Biochemist: Which surface of the target, an acyl-CoA thioesterase, does this 67-residue minibinder cover?

The target sequence is: MYWEDPPKDREAAVRTLAMPKDTNGLGDIFGGWIMSHADVAGAILAYRRAAGRVVTVAVNDVKFLRPVFVGDVVSFYCDVAKVGNSSITVEITIFSERNDGGVARHVRVATASITYVHIDLDGRPRPVPQGEDQKRPRKDPDGRPS

The starting binder is: MLRFDFNVKAPSGLKITARFVLDDDGTLSVDIEFEIGLTFDEVIAALKASVKRRGLEKEEPLKNFAG

Modelled complex:
Amino acid sequence: MYWEDPPKDREAAVRTLAMPKDTNGLGDIFGGWIMSHADVAGAILAYRRAAGRVVTVAVNDVKFLRPVFVGDVVSFYCDVAKVGNSSITVEITIFSERNDGGVARHVRVATASITYVHIDLDGRPRPVPQGEDQKRPRKDPDGRPS
Amino acid sequence: MLRFDFNVKAPSGLKITARFVLDDDGTLSVDIEFEIGLTFDEVIAALKASVKRRGLEKEEPLKNFAG
């Protein structure tokens, strides 16, 4: 078994139920569904960190580790990994919760790294307020959009 | 290792690039970049259409991609 508890020191940014309408017609949940919820989850942290409007510009290194099934409660845990001049990269860890003999258990089903850009009302990049985000190594020193 | 690259335009004319890699250990990795102005749903739709147009829906790592 690959049971793995999610972080206990914070709340998931998004928690949602995988439903029959979210399947690919074969009973498996679409990877696109997972990525779309991950995008929303990461945006919650990104807009707070930017103190303003953000848009998604890149989805980096999404890894699909295990399938998600109908009835899973899927939780998205996010951390700000990097802050560039106008960009914010969020690392997202995704868990499914399943009932196993009356006991809720969890499995990591995916990970993702998503990059957002702080924008003004005209859609132009704006600086992100700079701060200390030193808990994570930087993987990409330049997140500035063209 | 299997790798598929996509360079596509959405109906708006905005550009999308994507890379799907199936590593030797069976891990599927996906990287997507797109121009500002596209929603993620538009990006996924454009990539799925490109997969079908290129006849790639039966290829690993693409055959079980459900985006």

Structural biologist: It covers an exposed strand edge and the neighboring helix. The binder's third strand forms backbone hydrogen bonds along target Val57 to Phe64, while its helices rest against the target helix carrying Met35, Ser36 and Asp39. All structures and binding effects here are computed, not measured.

Biochemist: The first round is S29W. What does the serine do, and how does tryptophan compare?

Structural biologist: Binder Ser29, on the third strand, hydrogen-bonds to target Lys63. Predicted binding is essentially unchanged, so serine stays. Tryptophan lies against the same lysine, apparently trading one modest contact for another.

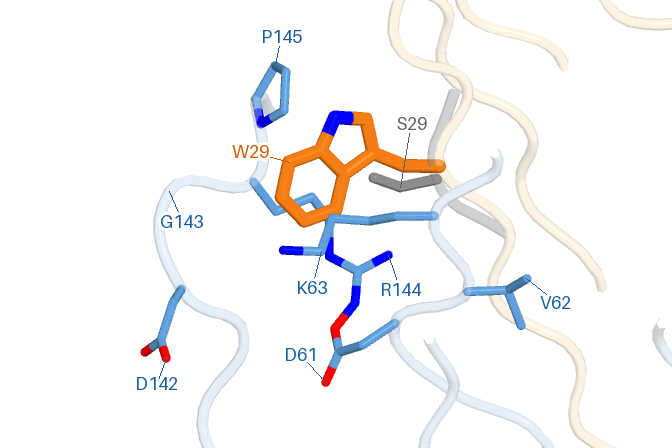
S29W, with the old side chain gray, the new one orange and target residues blue, including Asp61, Val62 and Lys63. Only one of the repeated predictions is pictured each time, with dashes for its possible hydrogen bonds; the text follows the consensus of the predictions, so the two can differ.

Biochemist: What about F34D, farther along that strand?

Structural biologist: Binder Phe34 rests on target Thr56 and Val57 and pairs with the Val57 backbone. The edit brings a large predicted loss and is dropped. The binder can no longer be placed reliably. A short, charged side chain probably covers this patch poorly and is costly to take out of water.

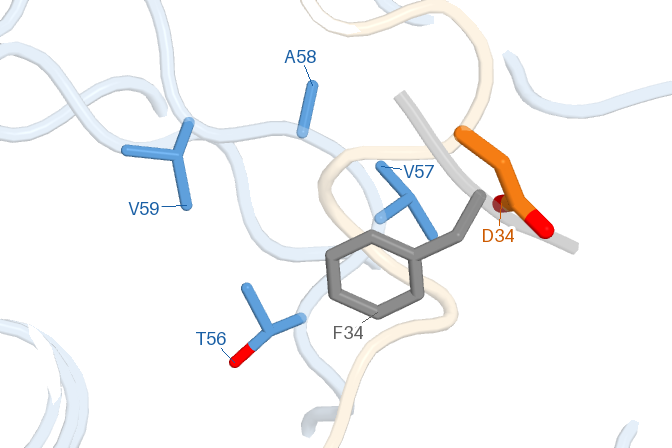
F34D laid onto the earlier design's pose, beside target Thr56, Val57, Ala58 and Val59.

Biochemist: And F34N, the uncharged counterpart?

Structural biologist: Taking the same ring off target Thr56 and Val57 again gives a large predicted loss, so phenylalanine remains. No dependable bound arrangement emerges. Charge alone therefore seems insufficient as an explanation; being both short and polar may be the trouble.

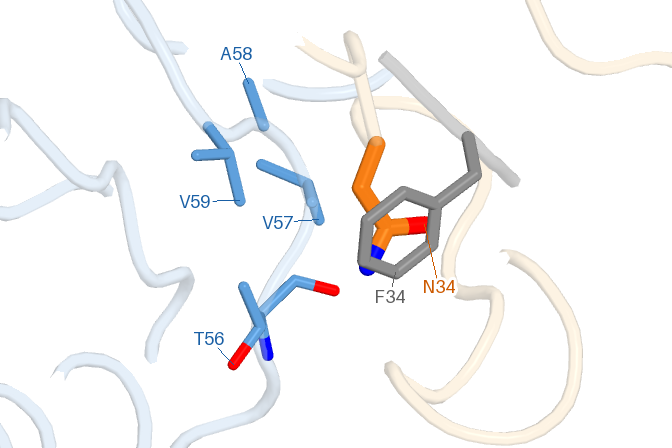
F34N overlaid on the earlier design's pose, with target Thr56 through Val59.

Biochemist: How does I32E fare?

Structural biologist: Binder Ile32, in the middle of the pairing strand, makes a backbone hydrogen bond with target Val59. The predicted loss is large, and isoleucine is retained. The variant's placement is uncertain, but I suspect a carboxylate is unwelcome so close to that nonpolar valine.

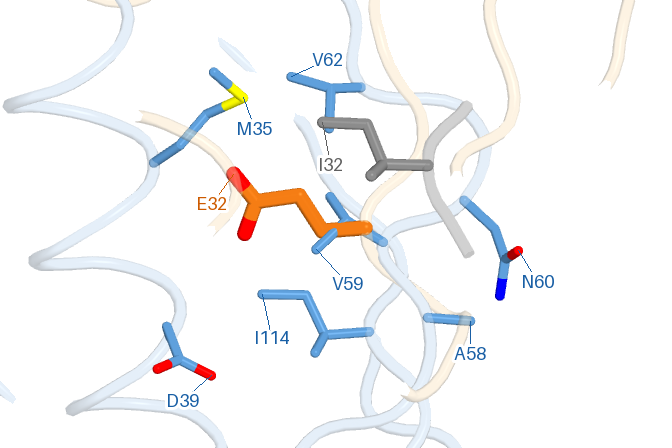
I32E superimposed on the earlier design's pose, near target Met35, Asp39 and Val59.

Biochemist: What happens with F40W, in the binder's first helix?

Structural biologist: Binder Phe40 touches target Met35, Ser36, Asp39 and Val59, bridging helix and strand. The prediction holds level, and the edit is left out. Tryptophan keeps the contacts with Met35, Ser36 and Val59 and hydrogen-bonds to Ser36, but leaves Asp39. Either aromatic ring seems able to fill the space.

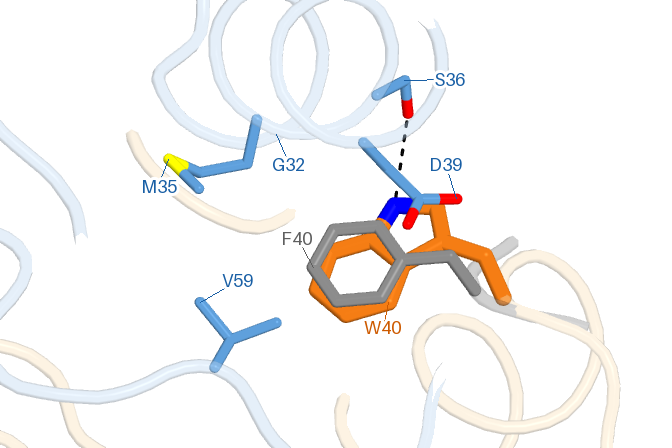
F40W among target Gly32, Met35, Ser36, Asp39 and Val59.

Biochemist: What does a negative charge do in S29D?

Structural biologist: It replaces the serine that hydrogen-bonds to target Lys63, with no clear predicted gain or loss, so the starting design stands. Aspartate forms a salt bridge with that lysine. Competition from water may leave such a pairing worth little more than the original bond.

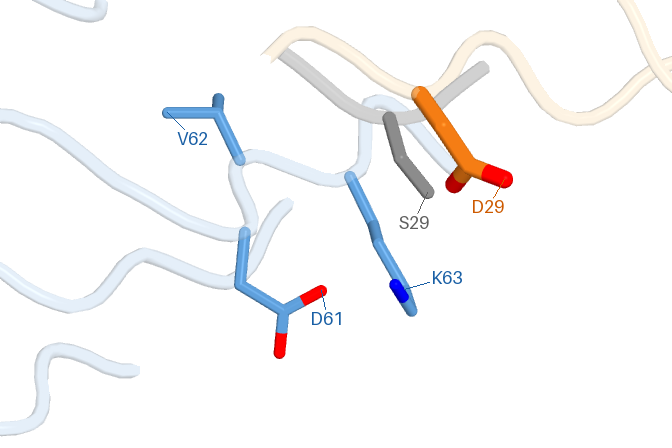
S29D opposite target Asp61, Val62 and Lys63.

Biochemist: And a ring in the strand, with I32F?

Structural biologist: The binder's isoleucine pairs with target Val59 through its backbone. Predicted binding stays about the same, and the edit isn't adopted. Phenylalanine keeps that bond and leans on Val59. Binder Phe40 also reaches target Thr56, and binder Asn64 makes a backbone bond with target Gly31. The site seems to accept a larger hydrophobic group without rewarding it.

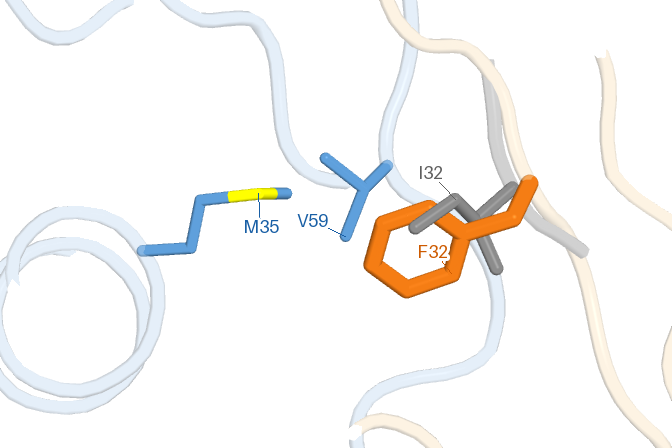
I32F with target Met35 and Val59.

Biochemist: How about T27I?

Structural biologist: Binder Thr27, early in the third strand, only grazes target Lys63. This round yields a predicted gain and becomes the best design so far. Isoleucine settles against target Lys63 and Leu65. It keeps threonine's strand-friendly branching, and its hydrocarbon surface probably better matches the leucine and the lysine's carbon chain.

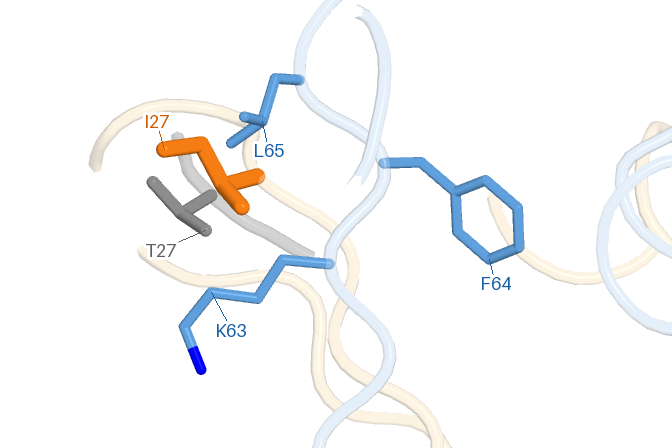
T27I alongside target Lys63, Phe64 and Leu65.

Biochemist: With Ile27 carried forward, what does F40Q do?

Structural biologist: It removes the ring lying across target Met35, Ser36, Asp39 and Val59. A large predicted loss follows, so Phe40 stays. Glutamine hydrogen-bonds to the Ser36 backbone and touches Asp39, while binder Asp31 picks up target Asn60. The contacts with Met35 and Val59 vanish, though. Both aromatic residues reach that nonpolar pair, which suggests that covering it is what counts.

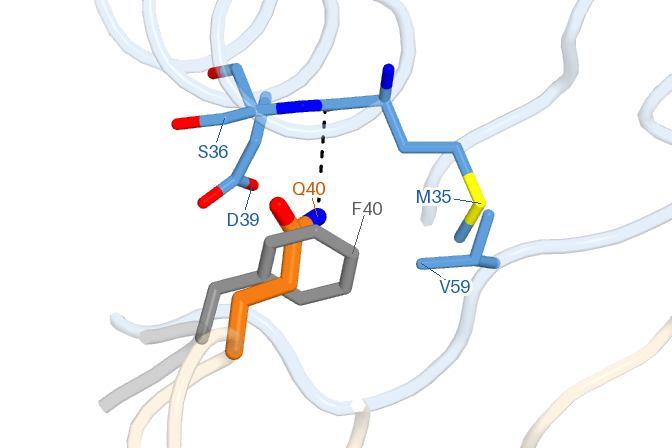
F40Q facing target Met35, Ser36, Asp39 and Val59.

Biochemist: I44L swaps one isomer for another. What comes of it?

Structural biologist: Binder Ile44, in the first helix, just brushes target Met35. The result is a predicted gain, and Leu44 joins Ile27 in the best design so far. Leucine sits against target Gly32, and the binder shifts on the target. Its different branching may fit the helix surface that glycine leaves open, although the shift makes a purely local explanation uncertain.

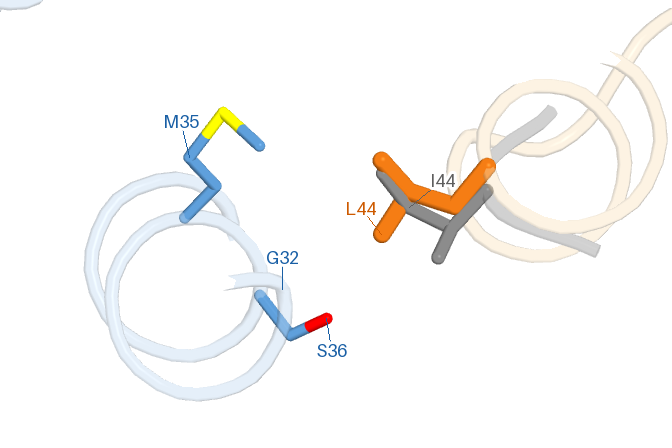
I44L near target Gly32, Met35 and Ser36.

Biochemist: And K48R, one turn along that helix?

Structural biologist: Binder Lys48 lies against target Ile29. The prediction hardly moves, and lysine is kept. Arginine makes no lasting contact with the target, so the lysine's contact probably contributes little.

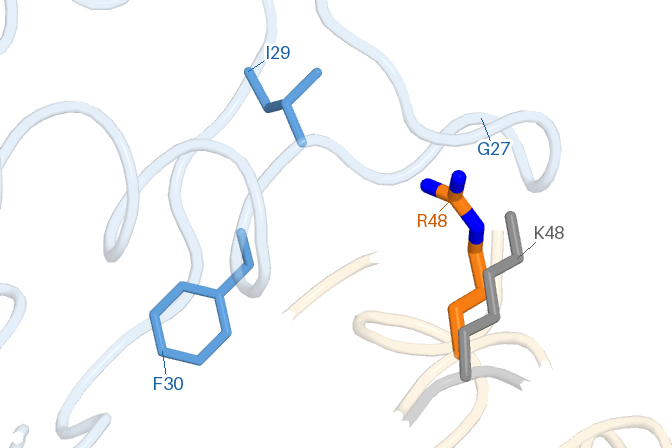
K48R with target Gly27, Ile29 and Phe30.

Biochemist: What about K63M, at the binder's own Lys63?

Structural biologist: That lysine is in the second helix and has no consistent partner on the target. The edit is predicted to be neutral and is set aside. Methionine finds no partner either, and binder Ile27 loses touch with target Lys63 at no evident cost.

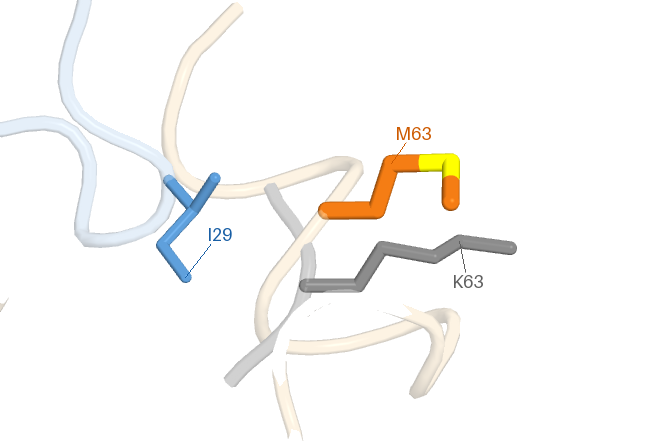
The binder edit K63M, shown with target Ile29.

Biochemist: How does F34Q compare with the best design so far?

Structural biologist: Binder Phe34 still covers target Thr56 and Val57 and bonds to the Val57 backbone. Predicted binding comes out about even, so phenylalanine stays. Glutamine preserves those contacts and adds a hydrogen bond to the Thr56 backbone. Binder Val30, Leu44 and Phe65 gain contacts with target Met35, Ser36 and Gly32, respectively, while binder Ile27 leaves target Lys63. Glutamine's extra length may provide coverage that aspartate and asparagine cannot. However, this binder also carries T27I+I44L, so length is not the only difference.

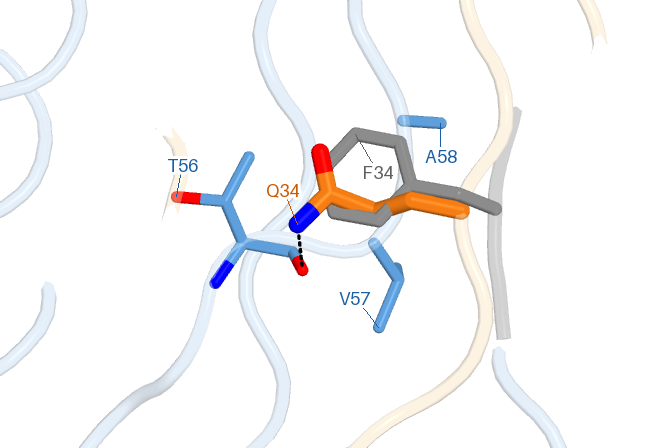
F34Q beside target Thr56, Val57 and Ala58.

Biochemist: What is the effect of A66F?

Structural biologist: Binder Ala66, in the second helix, has no stable contact with the target. The edit produces a large predicted gain, making T27I+I44L+A66F the best design so far. Phenylalanine has no stable target contact either. Elsewhere, binder Val30 now touches target Val62, and binder Asp31 hydrogen-bonds to target Asn60 while approaching the like charge of target Asp61. These contacts don't readily explain the result. The ring might steady the binder's own fold, but that is conjecture.

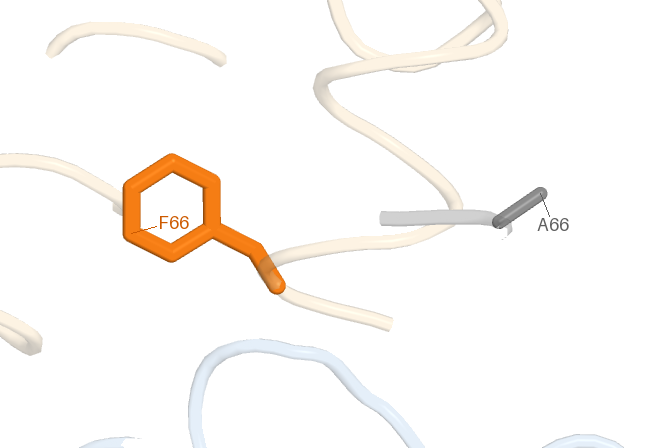
A66F with the old binder laid onto the new pose and no target residue close enough to draw.

Biochemist: And D41H, in the first helix?

Structural biologist: Binder Asp41 hydrogen-bonds to target Ser36. No appreciable change is predicted, and aspartate remains. Histidine gives up the bond without forming a regular contact of its own, suggesting that the bond is dispensable.

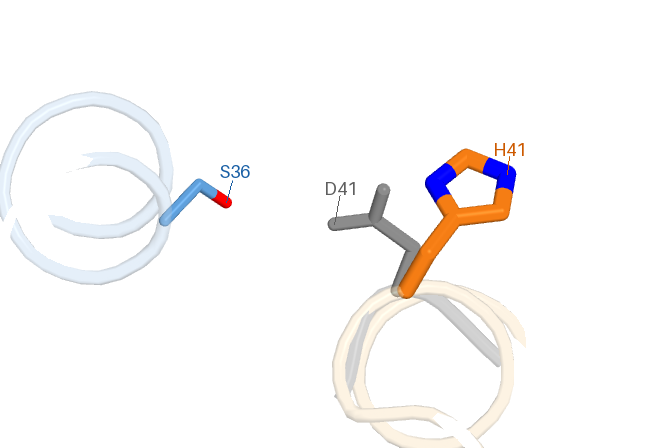
D41H next to target Ser36.

Biochemist: What does V8I do?

Structural biologist: Binder Val8 belongs to the first strand, away from the interface. The two designs are predicted to bind similarly, so valine stays. Isoleucine also remains clear of the target, and the fold presumably accommodates the extra carbon.

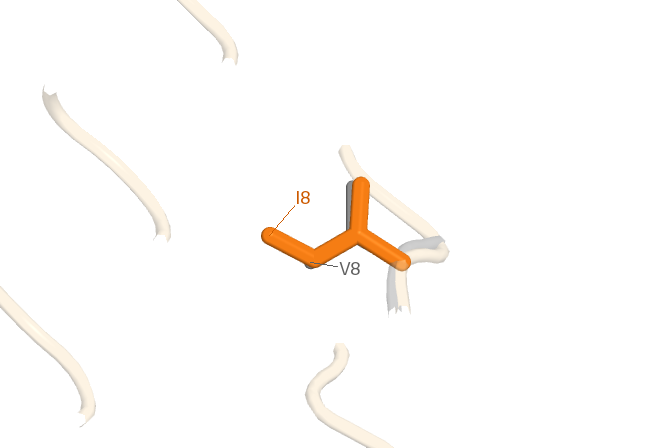
V8I, with no target residue near enough to be shown.

Biochemist: How does I32Q turn out?

Structural biologist: Binder Ile32 still has its backbone bond to target Val59. Here there is a large predicted loss, and the edit is discarded. Glutamine keeps that bond, but binder Val30 loses its side-chain contact with target Val62, and binder Asp31 its hydrogen bond to target Asn60. With glutamate also disfavored and phenylalanine tolerated, the position appears to need a nonpolar side chain, perhaps to seat the strand.

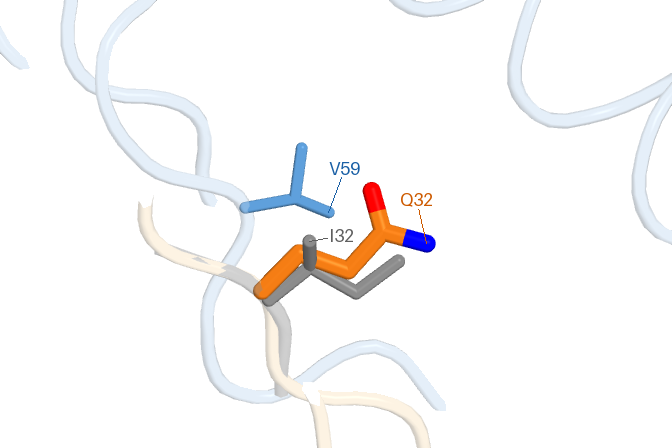
I32Q across from target Val59.

Biochemist: And V30L?

Structural biologist: Binder Val30 pairs with the backbone of target Val62 and nestles against both Val62 and Phe64. The prediction is much the same, so valine is retained. Leucine keeps both interactions with Val62 but loses Phe64, and binder Ile27 slips off target Leu65. The larger side chain seems tolerated, though the contacts don't explain why those losses cost so little.

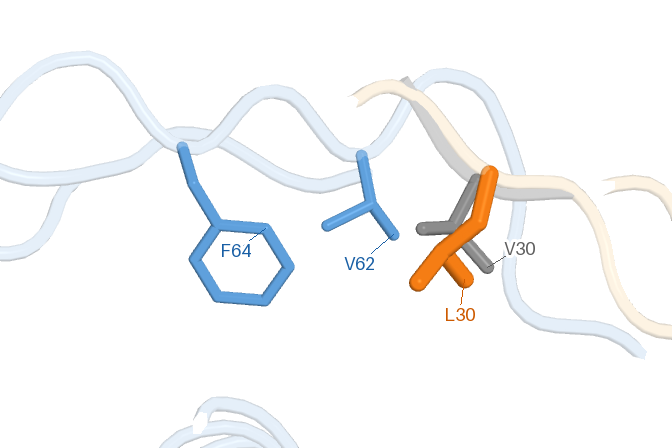
V30L with target Val62 and Phe64.

Biochemist: Which design ranks highest overall?

Structural biologist: T27I+I44L+A66F, with a large predicted gain over the start and a confidently modelled interface.

Its sequence is: MLRFDFNVKAPSGLKITARFVLDDDGILSVDIEFEIGLTFDEVLAALKASVKRRGLEKEEPLKNFFG

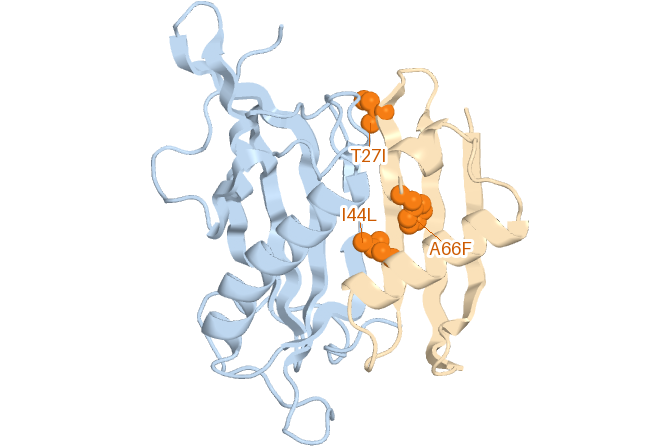
The whole final complex, with the target pale blue, the binder pale orange and the side chains changed by T27I+I44L+A66F as orange spheres.

Biochemist: So what does this target want from a binder?

Structural biologist: The predictions favor a strand whose backbone, at binder positions 28, 30, 32 and 34, pairs with the target edge from Phe64 to Val57, supported by mostly nonpolar side chains. On the binder, that means isoleucine at 27 beside target Leu65, valine or leucine at 30, and isoleucine or phenylalanine at 32. Position 34 suits phenylalanine, with glutamine tolerated at least alongside T27I+I44L.

In the binder's helices, they favor an aromatic residue at 40 spanning target Met35 and Val59, leucine at 44 against target Gly32, and phenylalanine at 66, whose benefit appears indirect. Binder Leu28 and Phe65 both touch target Phe64, though no round tests them.

The edits at binder positions 29, 41, 48 and 63 make little predicted difference, even when a salt bridge appears or a hydrogen bond goes. The choices to avoid are glutamate or glutamine at 32, aspartate or asparagine at 34, and glutamine at 40.